Designing a minibinder against a Pseudomonas oryzihabitans protein

The target was the phage tail assembly chaperone-like domain-containing protein of Pseudomonas oryzihabitans.

Target sequence: MRYAHFDPISRTILGWLDTEAFSYPELPPTEQLIEVSDTDWELRTGDCWYLHTGDLVTQAPAVDPLLELQGQMRVWRDNQLTTTDRLVTRHRDEVDLGKDTTLTSERYQELLIYRDALRNWPATTGFPKDEQPSPPSWLYN

Starting binder: MSEAARRFLEALRELEEIVRRGGSLEEVERALERMNRAAGLGSPLFRVYLRTKWKVLAQFAEPKSN

In silico complex, binder last:
Amino acid sequence: MRYAHFDPISRTILGWLDTEAFSYPELPPTEQLIEVSDTDWELRTGDCWYLHTGDLVTQAPAVDPLLELQGQMRVWRDNQLTTTDRLVTRHRDEVDLGKDTTLTSERYQELLIYRDALRNWPATTGFPKDEQPSPPSWLYN
Amino acid sequence: MSEAARRFLEALRELEEIVRRGGSLEEVERALERMNRAAGLGSPLFRVYLRTKWKVLAQFAEPKSN
């Protein structure tokens, strides 16, 4: 399958992927991928492309500030969940192996609470304008 | 230059060195995490981080066998 990967904030096409021809170590979220016609695939080089209302275009669309903020907050939230997935997997592997864990049980619980807050944030009445969920103090220090 | 920008640029330089010498995906992922930590929400650095991440990870794509 051939895809264009778009920036959900600017709607700029960041890259082009062919999952039938290549194995990738990580794919972008499926919400940031759009299937590409053979015509657009063949023409993809040499131009700056954008996603506008479901179409790939070469003229930059107008930016709606609220939609831009929503996109920025969703991208940040998704990145936090993806980044912290590794900590969850590591903790579970350490427990299964009977090793001393990098995170205490208390810190692991704080991480899970943070991740739950991230998952629920877009449904809150304050999204996207209110402050994002705060990570545990130990997570990024 | 801010401290966050300094930390971000240090991690970016490390990432570029890892890619240049053909380093492992694990090394790349550690450098990317440092860039992510240094980039704040609403910062132009966060967008640079995302573009860098997907560009570099695509370089680890492997052709599929026929």
């Amino acid at each position: 399958m051939r895809y264009a990967h778009f920036d959900p904030i600017s709607r700029t096409i960041l890259g082009w992927l062919d999952t039938e021809a290549f194995s990738y170590p990580e794919l972008p979220p499926t919400e940031q991928l759009i299937e590409v016609s053979d015509t657009d695939w063949e023409l993809r080089t040499g131009d700056c492309w954008y996603l506008h209302t479901g179409d790939l275009v070469t003229q930059a669309p107008a930016v709606d500030p609220l939609l831009e903020l929503q996109g920025q907050m969703r991208v940040w939230r998704d990145n936090q969940l993806t980044t912290t997935d590794r900590l969850v997997t590591r903790h579970r592997d350490e427990v299964d192996l009977g090793k001393d864990t990098t995170l205490t049980s208390e810190r692991y619980q704080e991480l899970l609470i943070y991740r739950d807050a991230l998952r629920n944030w877009p449904a809150t009445t304050g999204f996207p304008k209110d402050e994002q969920p705060s990570p545990p103090s130990w997570l990024y220090n | 230059m801010s401290e966050a920008a300094r930390r971000f640029l240090e991690a970016l330089r490390e990432l570029e060195e890892i890619v240049r010498r053909g380093g492992s995906l694990e090394e790349v992922e550690r450098a990317l995490e440092r860039m992510n930590r240094a980039a704040g929400l609403g910062s132009p650095l966060f967008r640079v981080y995302l573009r860098t991440k997907w560009k570099v990870l695509a370089q680890f794509a492997e052709p599929k066998s026929n």

Every structure and binding effect described here was computed, not measured.

1. L25R replaced a leucine in the binder's second helix that rested against target P25. With this change, the starting design was predicted to remain the better binder. The variant could not be placed reliably on the target, perhaps because a charged arginine suited the nonpolar proline ring poorly.

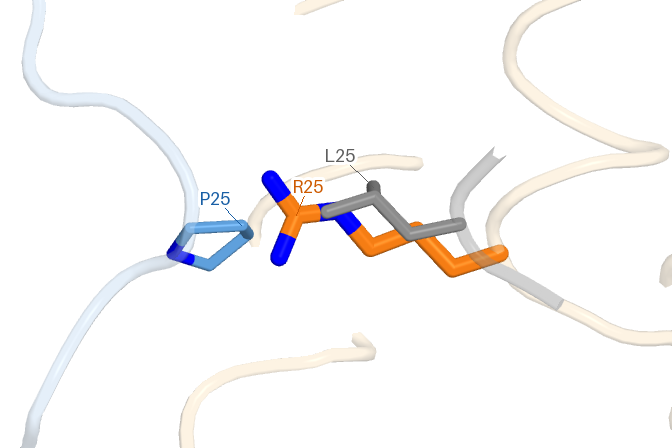
L25R beside target P25, with the old side chain gray, the new one orange and the target blue. Throughout, dashed lines are the polar contacts of just the one model drawn; the text counts only contacts that most of the models share.

2. A58R lengthened a third-helix alanine that had no lasting target contact. The predicted verdict was an improved binder, which became the current lead. The arginine hydrogen-bonded to the backbone of target L14 and lay against G15, probably helping by reaching surface that alanine could not.

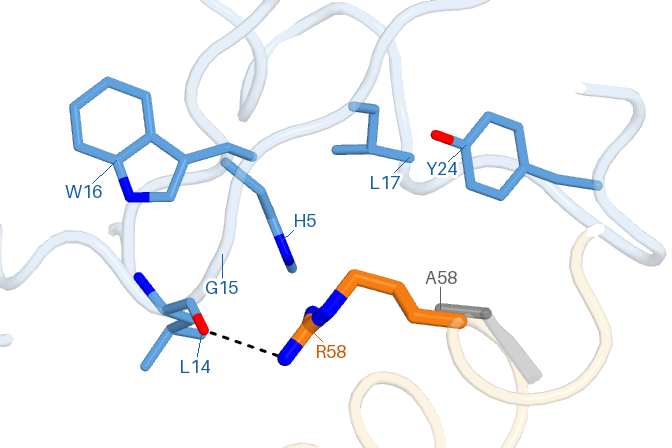
A58R with target H5, L14, G15, W16, L17 and Y24.

3. N66Q altered the binder's C-terminal residue, which had no stable hold on the target. In the computational screen, binding was about unchanged, so the lead stayed. Glutamine found no steady partner either.

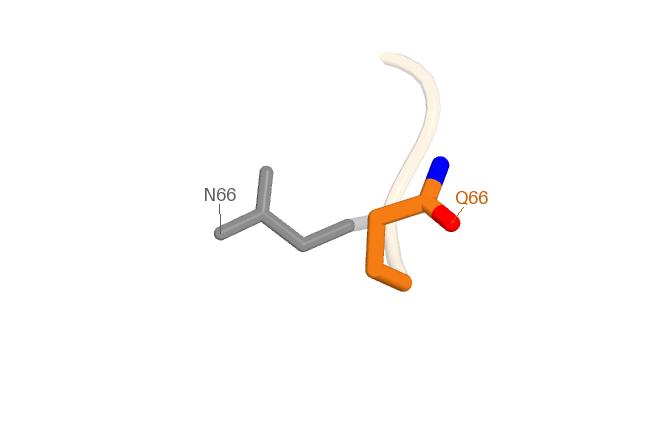
N66Q, with no target residue near enough to draw.

4. A61P changed a binder loop alanine nestled against target F22 and Y24. Put simply, the variant was predicted to stick far less tightly and was dropped. No reliable bound arrangement emerged. Proline restricts the backbone and may have distorted the loop's fit against the aromatic rings.

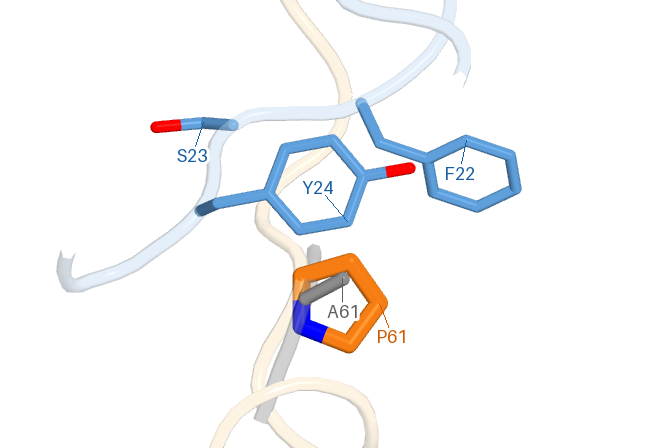
A61P with target F22, S23 and Y24.

5. K53R and F60L came together in the third helix, where the lysine formed a salt bridge with target E26 and the phenylalanine touched target P25. In summary, the pair was a predicted setback. Both contacts survived, but binder E29 now sat near target E26. Repulsion between those acids, or leucine's smaller surface, could have been responsible.

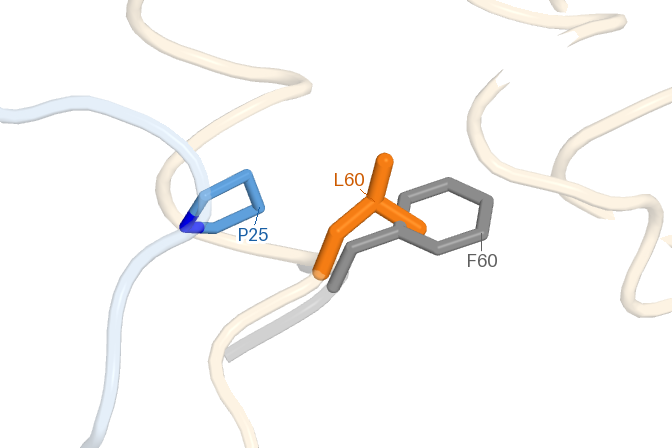
F60L beside target P25.

6. N36W and L50M replaced a second-helix asparagine that hydrogen-bonded to target N79 and T83, and a third-helix leucine that grazed target V75 and N79. Against this pair, the current lead was expected to remain the better binder. Tryptophan lay against target T83, L139 and Y140, and methionine against N79. The added packing may not have repaid the lost hydrogen bonds.

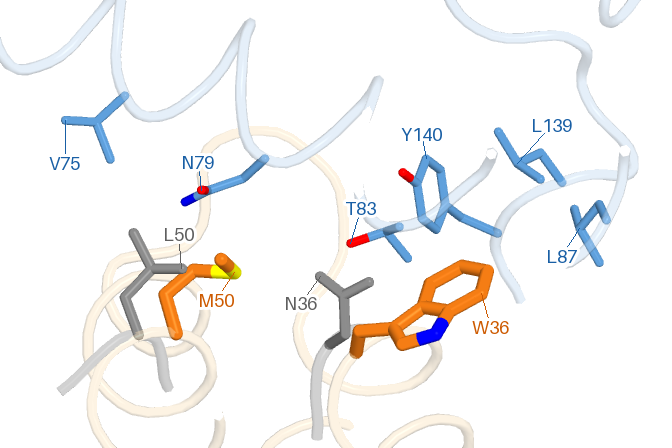
N36W and L50M with target V75, N79, T83, L87, L139 and Y140.

7. S43L replaced a third-helix serine that hydrogen-bonded to target Q72. The computed verdict was a roughly equivalent binder, so serine stayed. Leucine leaned on target Q72, M73 and W76, apparently trading the hydrogen bond for packing of similar value.

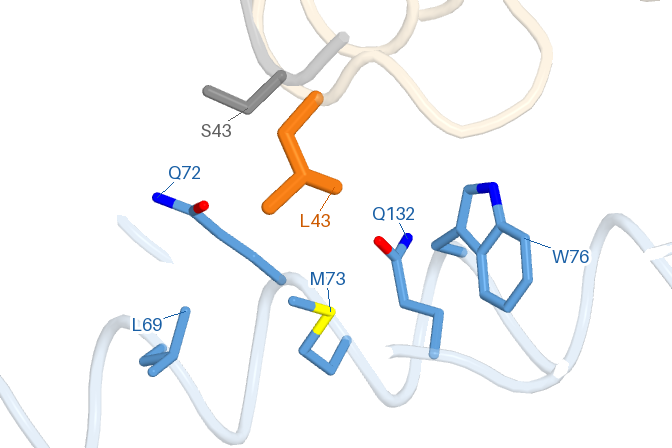
S43L with target L69, Q72, M73, W76 and Q132.

8. This round combined R37W in the second helix with P44E and F46S in the third. The arginine had touched target Y140, the proline had no steady partner, and the phenylalanine had covered target V75, W76 and N79. The screen predicted stronger binding, and all three entered the lead. Tryptophan spread across target T83, L87, L139 and Y140, glutamate hydrogen-bonded to target Q72, and serine only brushed target W76 and N79. Binder G40 gained a backbone hydrogen bond to target Q80, and binder S43 settled against target W76. Covering a largely nonpolar patch with tryptophan plausibly helped, though no change was tested alone.

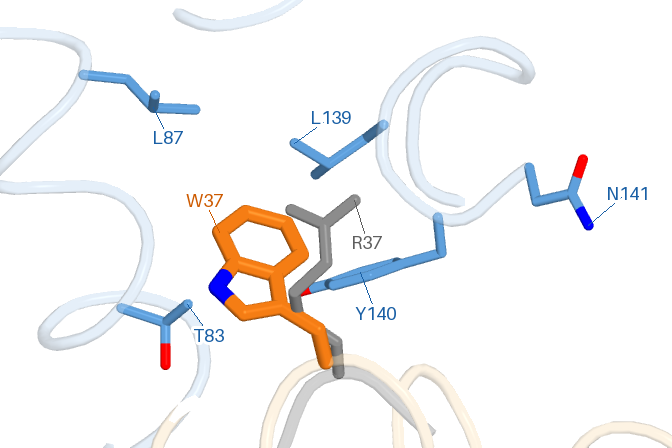
R37W with target T83, L87, L139, Y140 and N141.

9. Y49Q replaced a third-helix tyrosine that only skimmed target N79. In plain terms, the modelled binder held on far less tightly. Glutamine grazed target W76, binder G40 lost its backbone hydrogen bonds to target W76 and Q80, and binder L41 left target P135. The tyrosine may therefore have braced the neighboring turn of the binder.

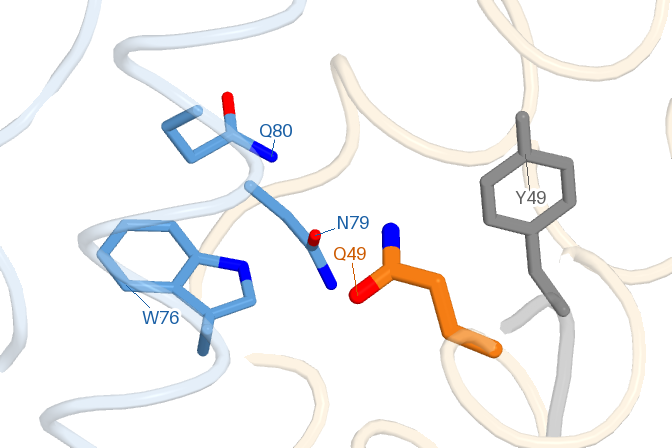
Y49Q with target W76, N79 and Q80.

10. W37Y, S43L and R58Q changed three contact points. The tryptophan had covered target T83, L87, L139 and Y140; the serine had hydrogen-bonded to target Q72 and touched M73 and W76; the arginine had bonded to the target L14 backbone and touched G15 and L17. Overall, the prediction was a setback. Tyrosine kept only target T83, leucine kept M73 and W76, and glutamine merely brushed G15, W16 and L17. Binder L57 also lost target P25. Since S43L alone had been neutral, the other two changes were the likelier causes.

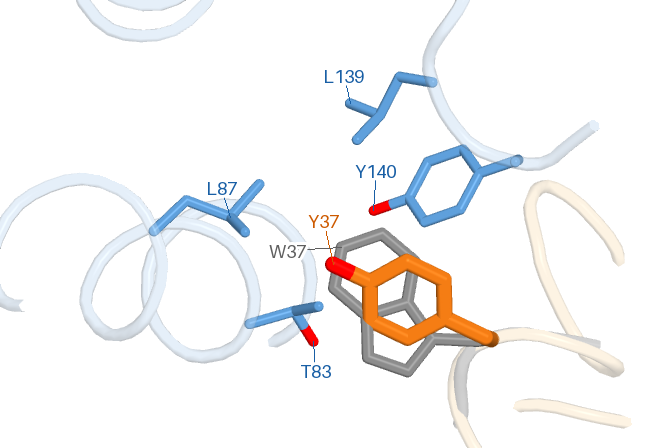
W37Y with target T83, L87, L139 and Y140.

11. S43P and E62R replaced that same serine and a loop glutamate whose backbone hydrogen-bonded to that of target S23. With both in place, the variant was predicted to outperform the current lead, and it took over. Proline lost the hydrogen bond but still met target Q72, M73 and W76, while arginine preserved the backbone link. The contacts did not explain the gain, though proline may have stiffened the start of the third helix, or the altered charge may have helped.

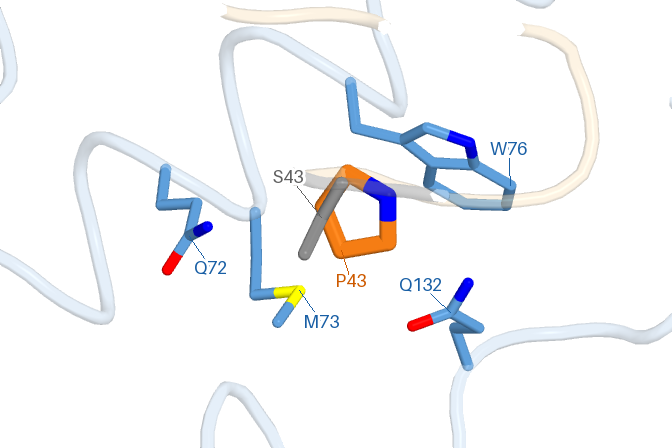
S43P with target Q72, M73, W76 and Q132.

12. N36Q, L41V and R58L changed the asparagine bonded to target N79 and T83, a loop leucine touching target Y140, and the arginine bonded to target L14. The predicted verdict was an impaired binder. Glutamine kept both bonds and added one to target R86, valine only grazed target W76, and leucine met target L17 and Y24 without the backbone bond. Other packing shifted too, with binder W54 losing target P29. The losses at binder positions 41 and 58 may have outweighed the gains.

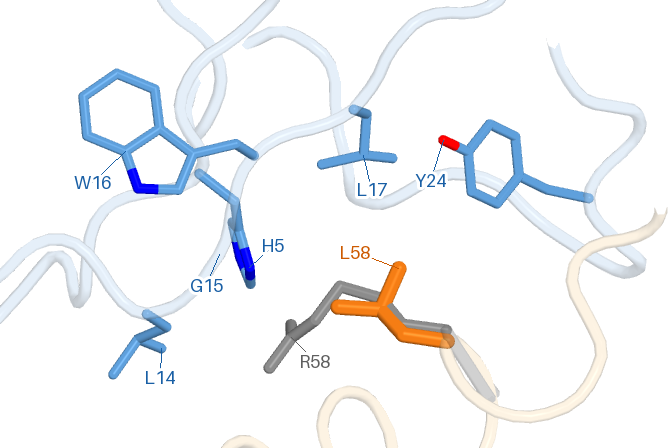
R58L with target H5, L14, G15, W16, L17 and Y24.

13. L50D put an acid in place of the third-helix leucine, which by now rested on target N79. The screen predicted weaker binding. Aspartate scarcely reached target V75 and N79. Binder N36 and G40 lost hydrogen bonds to target N79 and W76, respectively, and binder R51 left target L14. A short, charged side chain was probably costly to bury here.

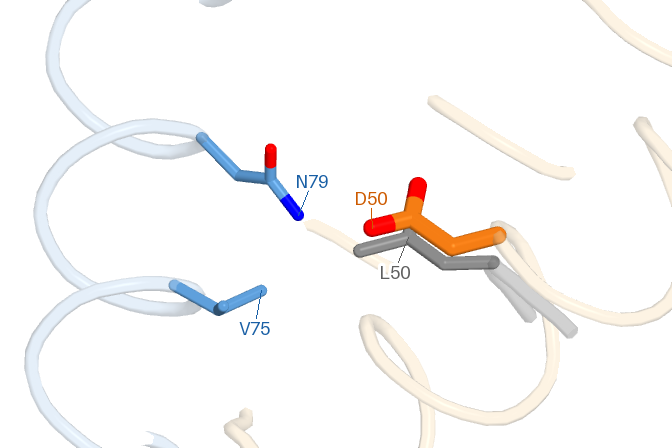
L50D with target V75 and N79.

14. E33L, W37Y and R51Y replaced a second-helix glutamate salt-bridged to target R86, the tryptophan spanning the patch around target L139, and a third-helix arginine that paired with target D7 and touched L14. Simply put, the variant was expected to stick less tightly. Leucine had no steady partner, binder Y37 kept only target Y140, and binder Y51 only target L14. Lost salt bridges and a smaller ring could each have contributed.

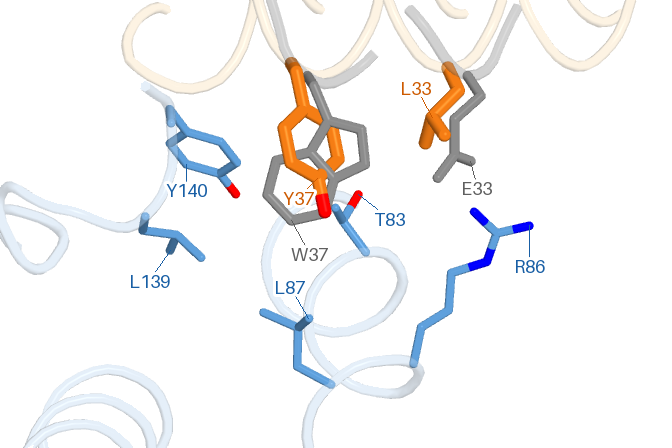
W37Y and E33L with target T83, R86, L87, L139 and Y140.

15. R62I changed the loop residue whose backbone paired with target S23. It amounted to a neutral change in the prediction, and arginine stayed. Isoleucine made the same backbone bond, suggesting that a positive side chain was unnecessary there.

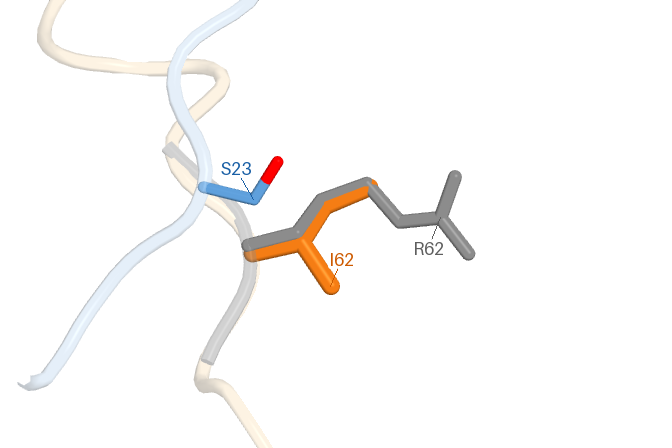
R62I beside target S23.

16. N66Q was applied to the current lead, whose terminal asparagine still lacked a steady target contact. The variant was predicted to roughly match the lead and was not kept. Glutamine likewise stayed unengaged, which probably explained the indifference.

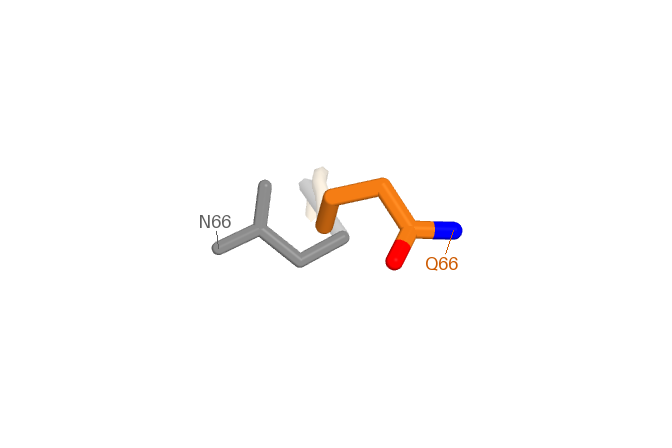
N66Q, with no target residue within drawing range.

The best design came from round 11 and carried R37W, S43P, P44E, F46S, A58R and E62R. It was predicted to bind far better than the start, with a confidently modelled interface.

Final binder: MSEAARRFLEALRELEEIVRRGGSLEEVERALERMNWAAGLGPELSRVYLRTKWKVLRQFARPKSN

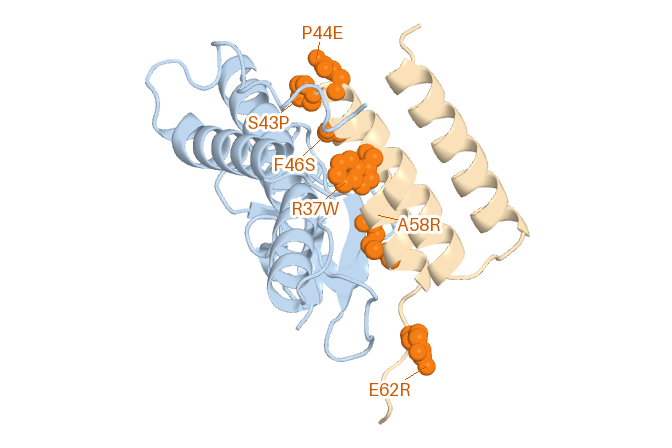
The final complex, with the target pale blue, the binder pale orange and the changed side chains as orange spheres.

The predictions favored a long hydrogen-bond donor at binder position 58, where arginine reached the target L14 backbone and gave the only gain traced to a single change. On evidence from combined changes, they also favored a large aromatic at 37 over target T83, L87, L139 and Y140, asparagine at 36 for target N79 and T83, and charges at 33 and 51 opposite target R86 and D7.

The best model also placed binder R47 and K53 against target D7 and E26, and binder W54 against target H5 and E26 through P29. Nonpolar binder L25, L57 and F60 gathered around target P25, while the backbone of binder residues 62 and 64 bonded to target T19, A21 and S23. Binder positions 43, 62 and 66 tolerated different side chains.

The predictions argued against arginine at binder position 25, aspartate at 50 and, most strongly, proline at 61 or glutamine in place of Y49, a residue that mattered despite hardly touching the target.